The target is the chi subunit of DNA polymerase III from Chromatiales, part of the bacterial DNA replication machinery.

Target sequence: MSEIAFHLIDDPADDAFWYFAAELCAEQAEAEQPTYVVCANLAHVEGFDDYLWSYRDDRFVPHTADPEDAAHAPIFIGCDPEAGGFARVINLSGAAIPRANERERIDEVVPPGDQPRDEARARWRQHKAAGATISHQRIESVRQAET

The starting design is a 67-residue helical minibinder: SEYLMTEEQFEELLAYVREEGFSTRDAKKIMKEAYKRALRAGLNVKELKEEVEELIREAKAAAEAAA

Here is the predicted structure of the unmutated complex.
């Protein structure tokens, strides 16, 4: 039975969407759970790859965007939702992940705005009808308040 | 499965690069390049550390030539 979690990003910071995704990646890498991050297109793959490398001075999140290297890093970043072989997916693409019921875990990261929220609700209803275990949370701040 | 480098190993190696006289920004650039080389060539963590040493030597040589 797959677990699907919807993370609704309400933090207004310009990079909140990617920051939250990067923190999820860090958690998966630390836990040594091979995880596929699905981006909307190649430009977003390149952008998130660079972002994940440098988003915090005190973090190293091992990852690759090269499919030939996917077995050697805990995080693989791509834009093909059809790519198989991953039990755990972080969906940044806004598109449906095929064969979701065959995954162990899907993390749906949903940016602010009526359209992405409506589209996420449609995916929610589809997964619920298919019998997935679904949860959601609103993310009002992606960063701890500190200086 | 064991991945190339743990966070603790990264922090230790980054601190080492900074002790060699590099800013945090430049040290992270060295680490990024070494990590990419290691993934492409299938290196282990020991071989990755050797790549870091080579990149440090190259950067110091370039700085001396520019002086």
């Amino acid at each position: 039975m797959s677990e699907i979690a919807f993370h609704l990003i309400d933090d207004p910071a310009d990079d909140a969407f990617w920051y939250f995704a990067a923190e999820l990646c860090a958690e998966q890498a630390e836990a040594e759970q091979p995880t596929y991050v699905v981006c909307a297109n190649l430009a977003h793959v390149e952008g998130f790859d660079d972002y994940l490398w440098s988003y915090r001075d005190d973090r190293f999140v091992p990852h690759t965007a090269d499919p030939e290297d996917a077995a050697h890093a805990p995080i693989f970043i791509g834009c093909d939702p059809e790519a198989g072989g991953f039990a755990r997916v972080i969906n940044l693409s806004g598109a449906a992940i095929p064969r979701a019921n065959e995954r162990e875990r899907i993390d749906e990261v949903v940016p602010p705005g009526d359209q992405p929220r409506d589209e996420a609700r449609a995916r929610w209803r589809q997964h619920k009808a298919a019998g997935a275990t679904i949860s959601h949370q609103r993310i009002e701040s992606v960063r701890q308040a500190e200086t | 499965s064991e991945y190339l480098m743990t966070e603790e190993q990264f922090e230790e190696l980054l601190a080492y690069v900074r002790e060699e006289g590099f800013s945090t920004r430049d040290a992270k650039k060295i680490m990024k390049e070494a990590y990419k080389r290691a993934l492409r060539a299938g290196l282990n963590v020991k071989e990755l550390k050797e790549e870091v040493e080579e990149l440090i030597r190259e950067a110091k040589a370039a700085a001396e030539a520019a002086a």

The site of interest on the target includes a helix bearing D49, D50 and W53, a loop running from R56 through F60 to D66, and nearby residues such as E32, D69, H72 and P74.

All structures and changes in binding here come from computation, not measurement. Each design is compared with the template, the best design so far, and all mutations are in the binder.

Problem: What is the predicted effect of Y3E with Y35W on binding?

Solution: None. Position 3 lies in the binder's opening loop and position 35 in helix 2. Neither the start nor this variant can be placed reliably on the target, so there are no contacts to compare. The start remains the template.

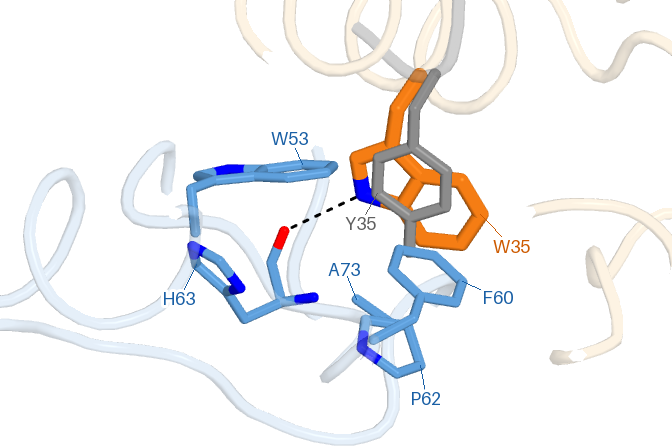
Y35W near target W53, F60 and P62, with the old side chain gray, the new one orange and target residues blue. Only one of the repeated predictions is pictured each time, with dashes for its possible hydrogen bonds; the description keeps to bonds found in a majority of the models.

Problem: Is S1Y with Y35G expected to harm binding?

Solution: Yes, likely harmful. The opening loop gains a ring while helix 2 loses one. Glycine tends to loosen helices, which may contribute, but the binding mode stays uncertain and the two mutations cannot be separated.

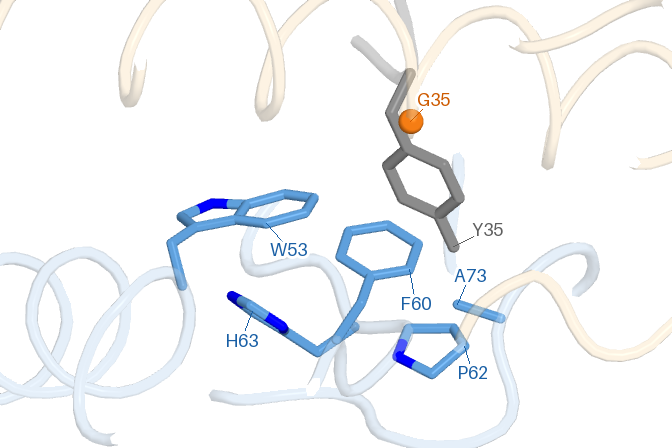
Y35G near target W53, F60 and P62.

Problem: Judging by predicted affinity, is Y3W with Y35D worth synthesizing?

Solution: No, it is predicted to bind more weakly. The loop receives a larger aromatic, and helix 2 trades a ring for a short acid. With no dependable placement, contacts cannot explain the loss.

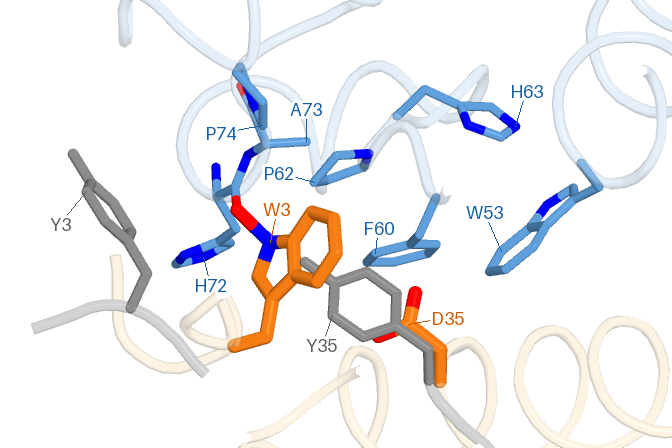
Y3W and Y35D near target W53, F60 and P74, with the old binder overlaid on the new pose.

Problem: Which is predicted to bind more strongly, L39H or the template?

Solution: The template comes out ahead. Histidine is more polar than leucine and less inclined to form a helix. Either property could matter in helix 2, though the variant's position on the target is unresolved.

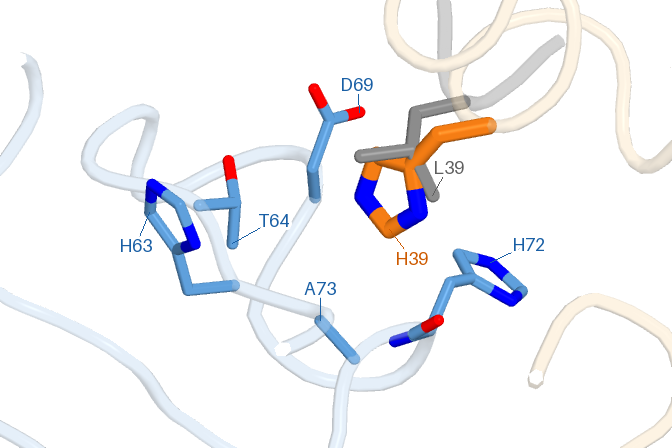
L39H near target D69, H72 and A73.

Problem: What verdict describes the expected effect of E11K with R40Y?

Solution: None. The binder now takes a defined position, but K11 in helix 1 only grazes target D58, and Y40 in helix 2 only brushes target D69. Such marginal contacts apparently add little, and the template stays.

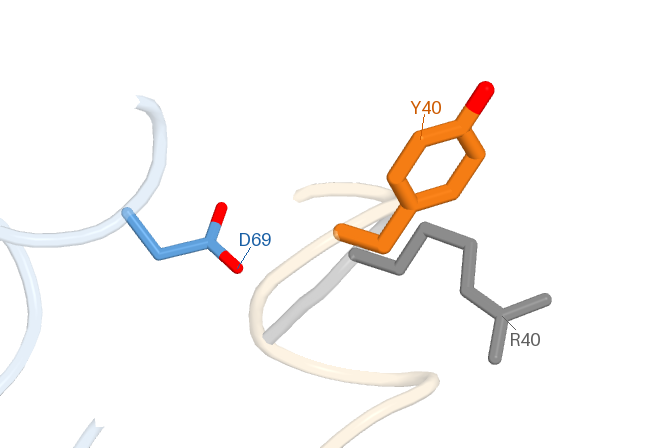
R40Y beside target D69.

Problem: Would Y35Q with R40E be expected to hurt binding?

Solution: Yes, it probably would. Helix 2 loses an aromatic ring and has one charge reversed. An added acid may suit this acid-rich site poorly, but there is no trustworthy geometry to confirm that.

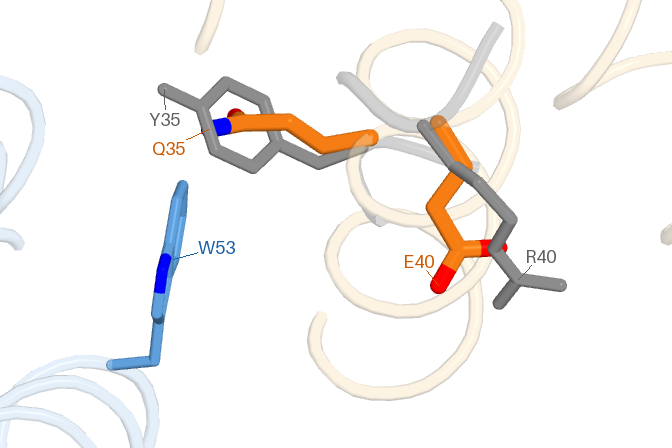
Y35Q and R40E with target W53, the old binder overlaid on the new pose.

Problem: Does its computed affinity make K32L worth synthesizing?

Solution: No, it is predicted to bind worse. This single mutation replaces a positive charge in helix 2 with a hydrophobic group. The charge may be useful there, although neither design docks clearly enough to show a partner.

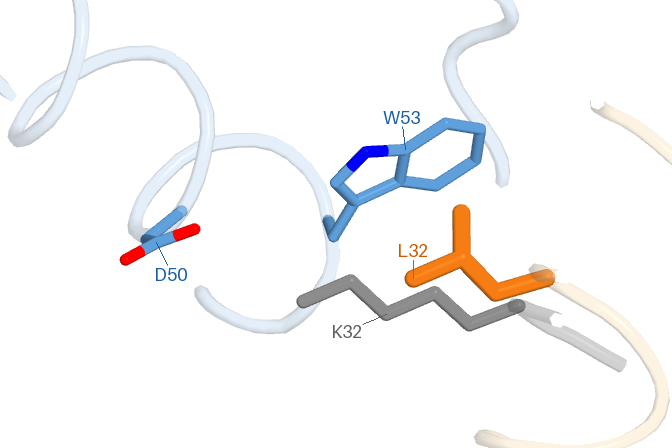
K32L near target D50 and W53.

Problem: Rank Y3E with L39K against the template: which is expected to bind more strongly?

Solution: The template is modelled as the stronger. Charges replace a loop aromatic and a helix 2 leucine, again without a settled binding mode. Both polar replacements of L39 occur in poorer designs, suggesting a hydrophobic preference, though Y3E confounds this case.

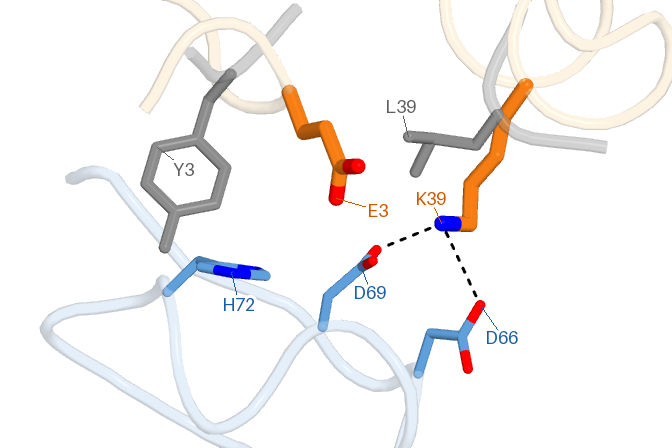
L39K and Y3E with target D66, D69 and H72, the old binder overlaid on the new pose.

Problem: Sum up the predicted effect of E2I with K32R.

Solution: Improvement. The complex becomes well defined. Binder R32 forms salt bridges with target D49 and D50 and rests against D50 and W53, while I2 in the loop lightly touches target E32 and P34. Arginine's broad, flat charged group suits paired acids beside a ring, and removing E2 may ease repulsion from target E32. Neither mutation can be credited alone, and both enter the template.

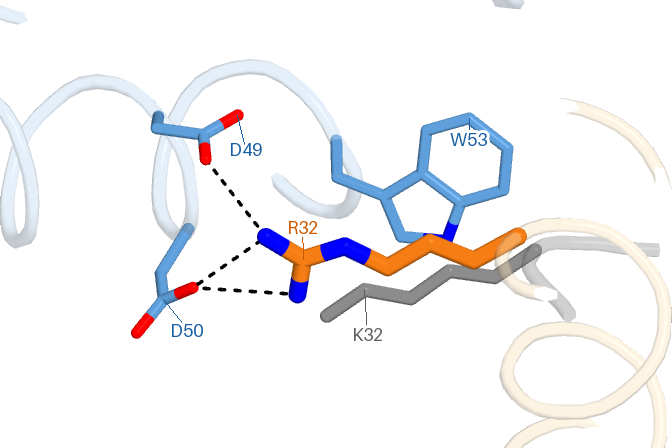
K32R beside target D49, D50 and W53.

Problem: Is F10V with Y35L likely to be harmful?

Solution: Yes, a large loss is predicted. In the template, F10 of helix 1 lies against target W53 and F60, while Y35 covers those two and P62. Smaller aliphatic side chains probably cannot fill this aromatic cluster, and the variant no longer docks reliably.

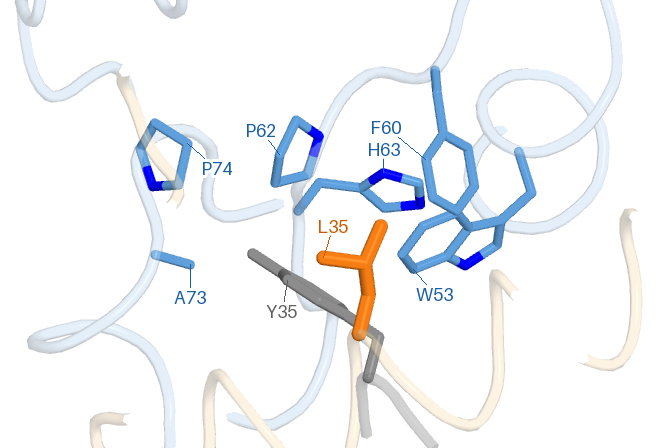
Y35L near target W53, F60 and P62.

Problem: Going by expected binding strength, is E11R worth synthesizing?

Solution: Yes, the predicted gain is large. Binder E11 only skims target D58, another acid, whereas R11 hydrogen-bonds to the D58 backbone. Nearby in helix 1, E7 gains a salt bridge with target R59. A long, positive hydrogen-bond donor seems to seat this helix against the target loop. R11 joins the template.

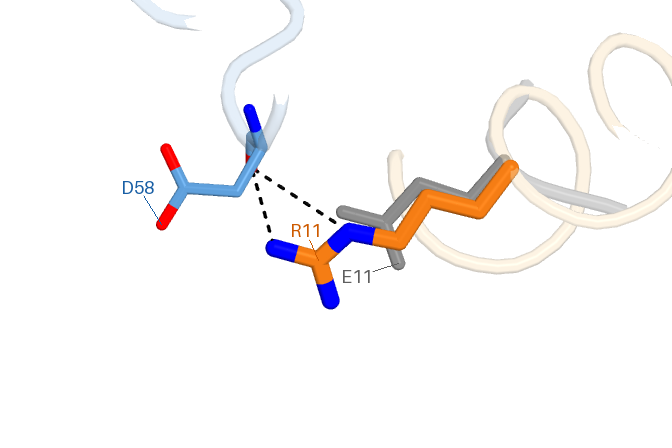
E11R beside target D58.

Problem: Which is modelled as the stronger binder, T6W with R32L or the template?

Solution: The template, by a wide predicted margin. Its loop residue T6 has only glancing contact with target F60, but R32 engages target D49, D50 and W53. The variant has no clear placement. Losing the salt bridges is a plausible cause, consistent with K32L, though the bulky tryptophan may contribute.

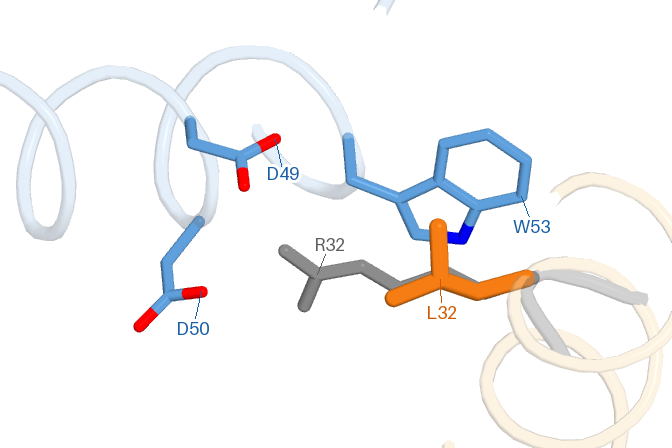
R32L near target D49, D50 and W53, with the variant overlaid on the earlier pose.

Problem: How is binding expected to respond to I2L with A27V?

Solution: Decline, and a steep one. Binder I2 leans on target P74, while L2 finds no lasting partner. Position 27 in helix 2 has none before or after. Binder K28 gains contacts with target S54, but E7 loses its packing against target R59, and E7 and R11 lose their hydrogen bonds to the target backbone. This suggests a shift in the binder, which either mutation could cause.

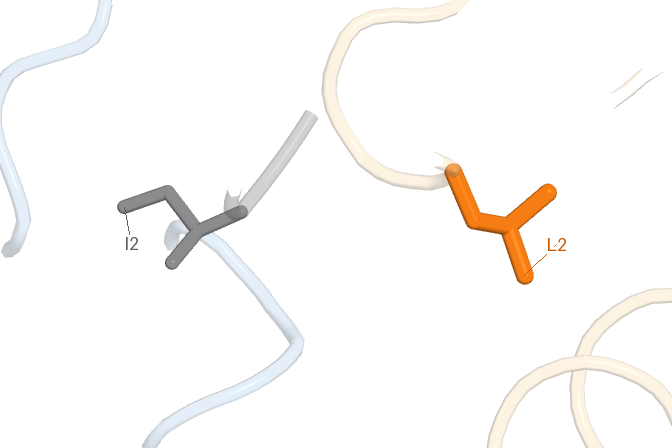
I2L with the old binder overlaid on the new pose and no target residue close enough to draw.

Problem: Is Y3V with E7W predicted to damage binding?

Solution: Yes, probably severely. Template Y3 hydrogen-bonds to the backbone of target A29 and E30 and nestles against A29, P62 and P74. Binder E7, despite lying near the like-charged target E30, pairs with target R59 and bonds to the F60 backbone. Valine lacks the ring and hydroxyl, and tryptophan lacks the charge, which may be why no dependable complex remains.

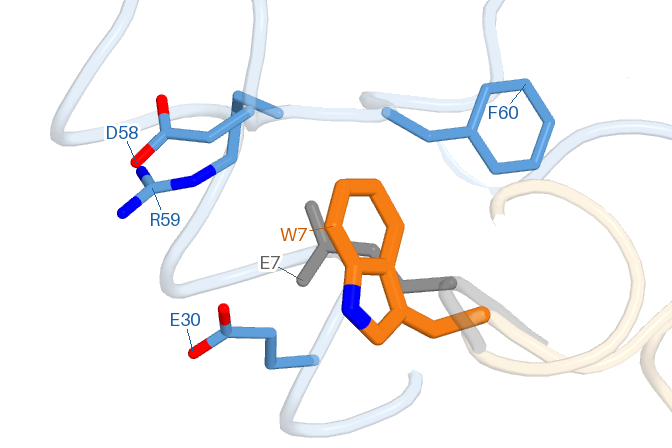
E7W near target E30, R59 and F60, with the variant overlaid on the earlier pose.

Problem: Would the predicted affinity of M31Y justify making it?

Solution: No, it is expected to bind far more weakly. In helix 2, M31 scarcely reaches target W53, while Y31 presses against both W53 and F60. However, binder M5 loses contact with F60, and E7 loses its R59 packing and its F60 backbone bond. The added ring seems to gain its contacts by crowding out others.

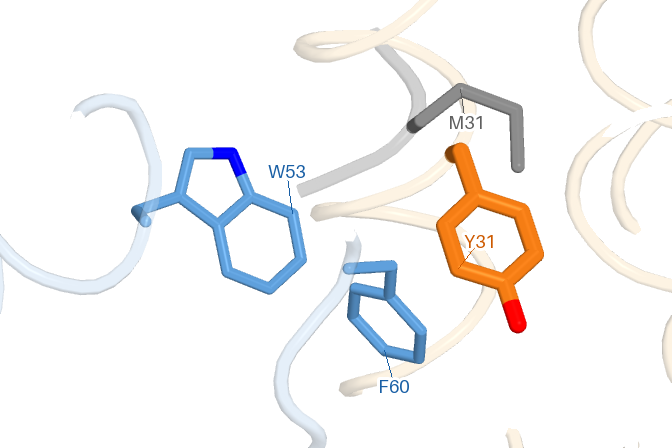
M31Y beside target W53 and F60.

Problem: How does Y3P rank against the template?

Solution: The template is predicted to bind much more strongly. Proline still lies against target E32 and P74, but loses tyrosine's hydrogen bonds and its contacts with A29 and P62. Binder E7 and R11 also lose their bonds to the target backbone, so the smaller, stiffer loop residue may disturb the seating of helix 1.

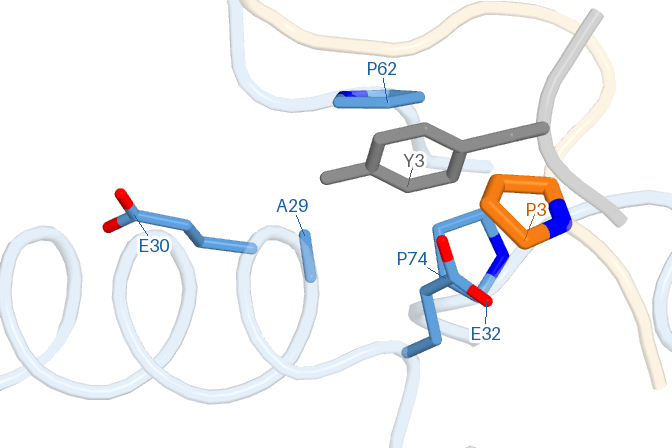
Y3P near target A29, E30, E32, P62 and P74.

Problem: Give a verdict on the computed effect of I2S with M31I.

Solution: Improvement. Binder position 2 gives up its contact with target P74 and hydrogen-bonds to target E32 through both backbone and side chain. I31, like methionine, only brushes target W53. Serine's new bonds are a plausible source of the gain, but the mutations are not tested apart. Both are kept.

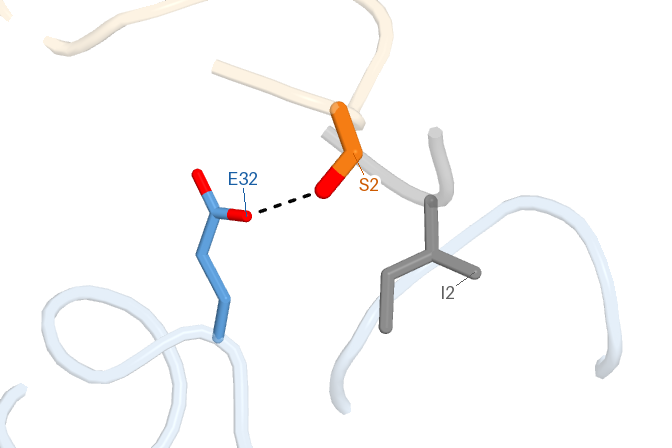
I2S beside target E32, with the old binder overlaid on the new pose.

The best design overall carries E2S, E11R, M31I and K32R relative to the start. It has a confidently modelled interface and is predicted to bind far better than the start.

Final sequence: SSYLMTEEQFRELLAYVREEGFSTRDAKKIIREAYKRALRAGLNVKELKEEVEELIREAKAAAEAAA

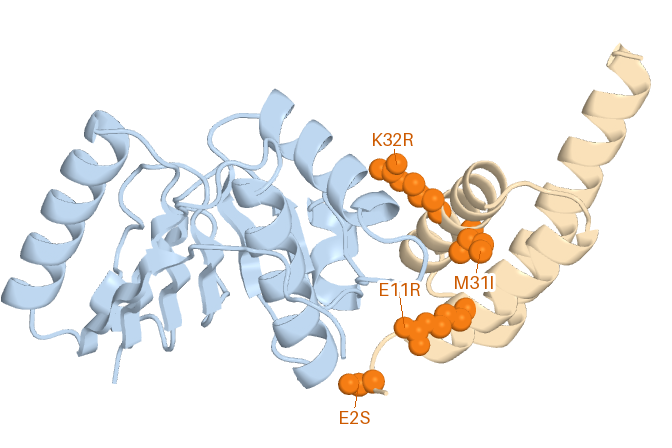
The final complex, with the target pale blue, the binder pale orange and side chains that differ from the start as orange spheres.

For this target, the predictions favor an aromatic center surrounded by matched polar contacts. Binder F10 and Y35, helped by M5, cover the patch formed by target W53, F60 and P62. Around it, arginine at binder position 32 pairs with target D49 and D50, arginine at 11 reaches the D58 backbone, and glutamate at 7 engages R59 and the F60 backbone.

In the opening loop, the models favor serine at 2 beside target E32 and tyrosine at 3, which finally rests against target E32, H72, A73 and P74. Along helix 2, K28 bonds to the backbone of target W53 and R56, L39 lies against D69 and H72, and R40 forms salt bridges with D66 and D69.

The predictions disfavor shrinking the central aromatics together, leucine at 32, polar residues at 39 and proline at 3. They also argue against tyrosine at 31, where extra contact with the target comes at the expense of the binder's hold on R59 and F60.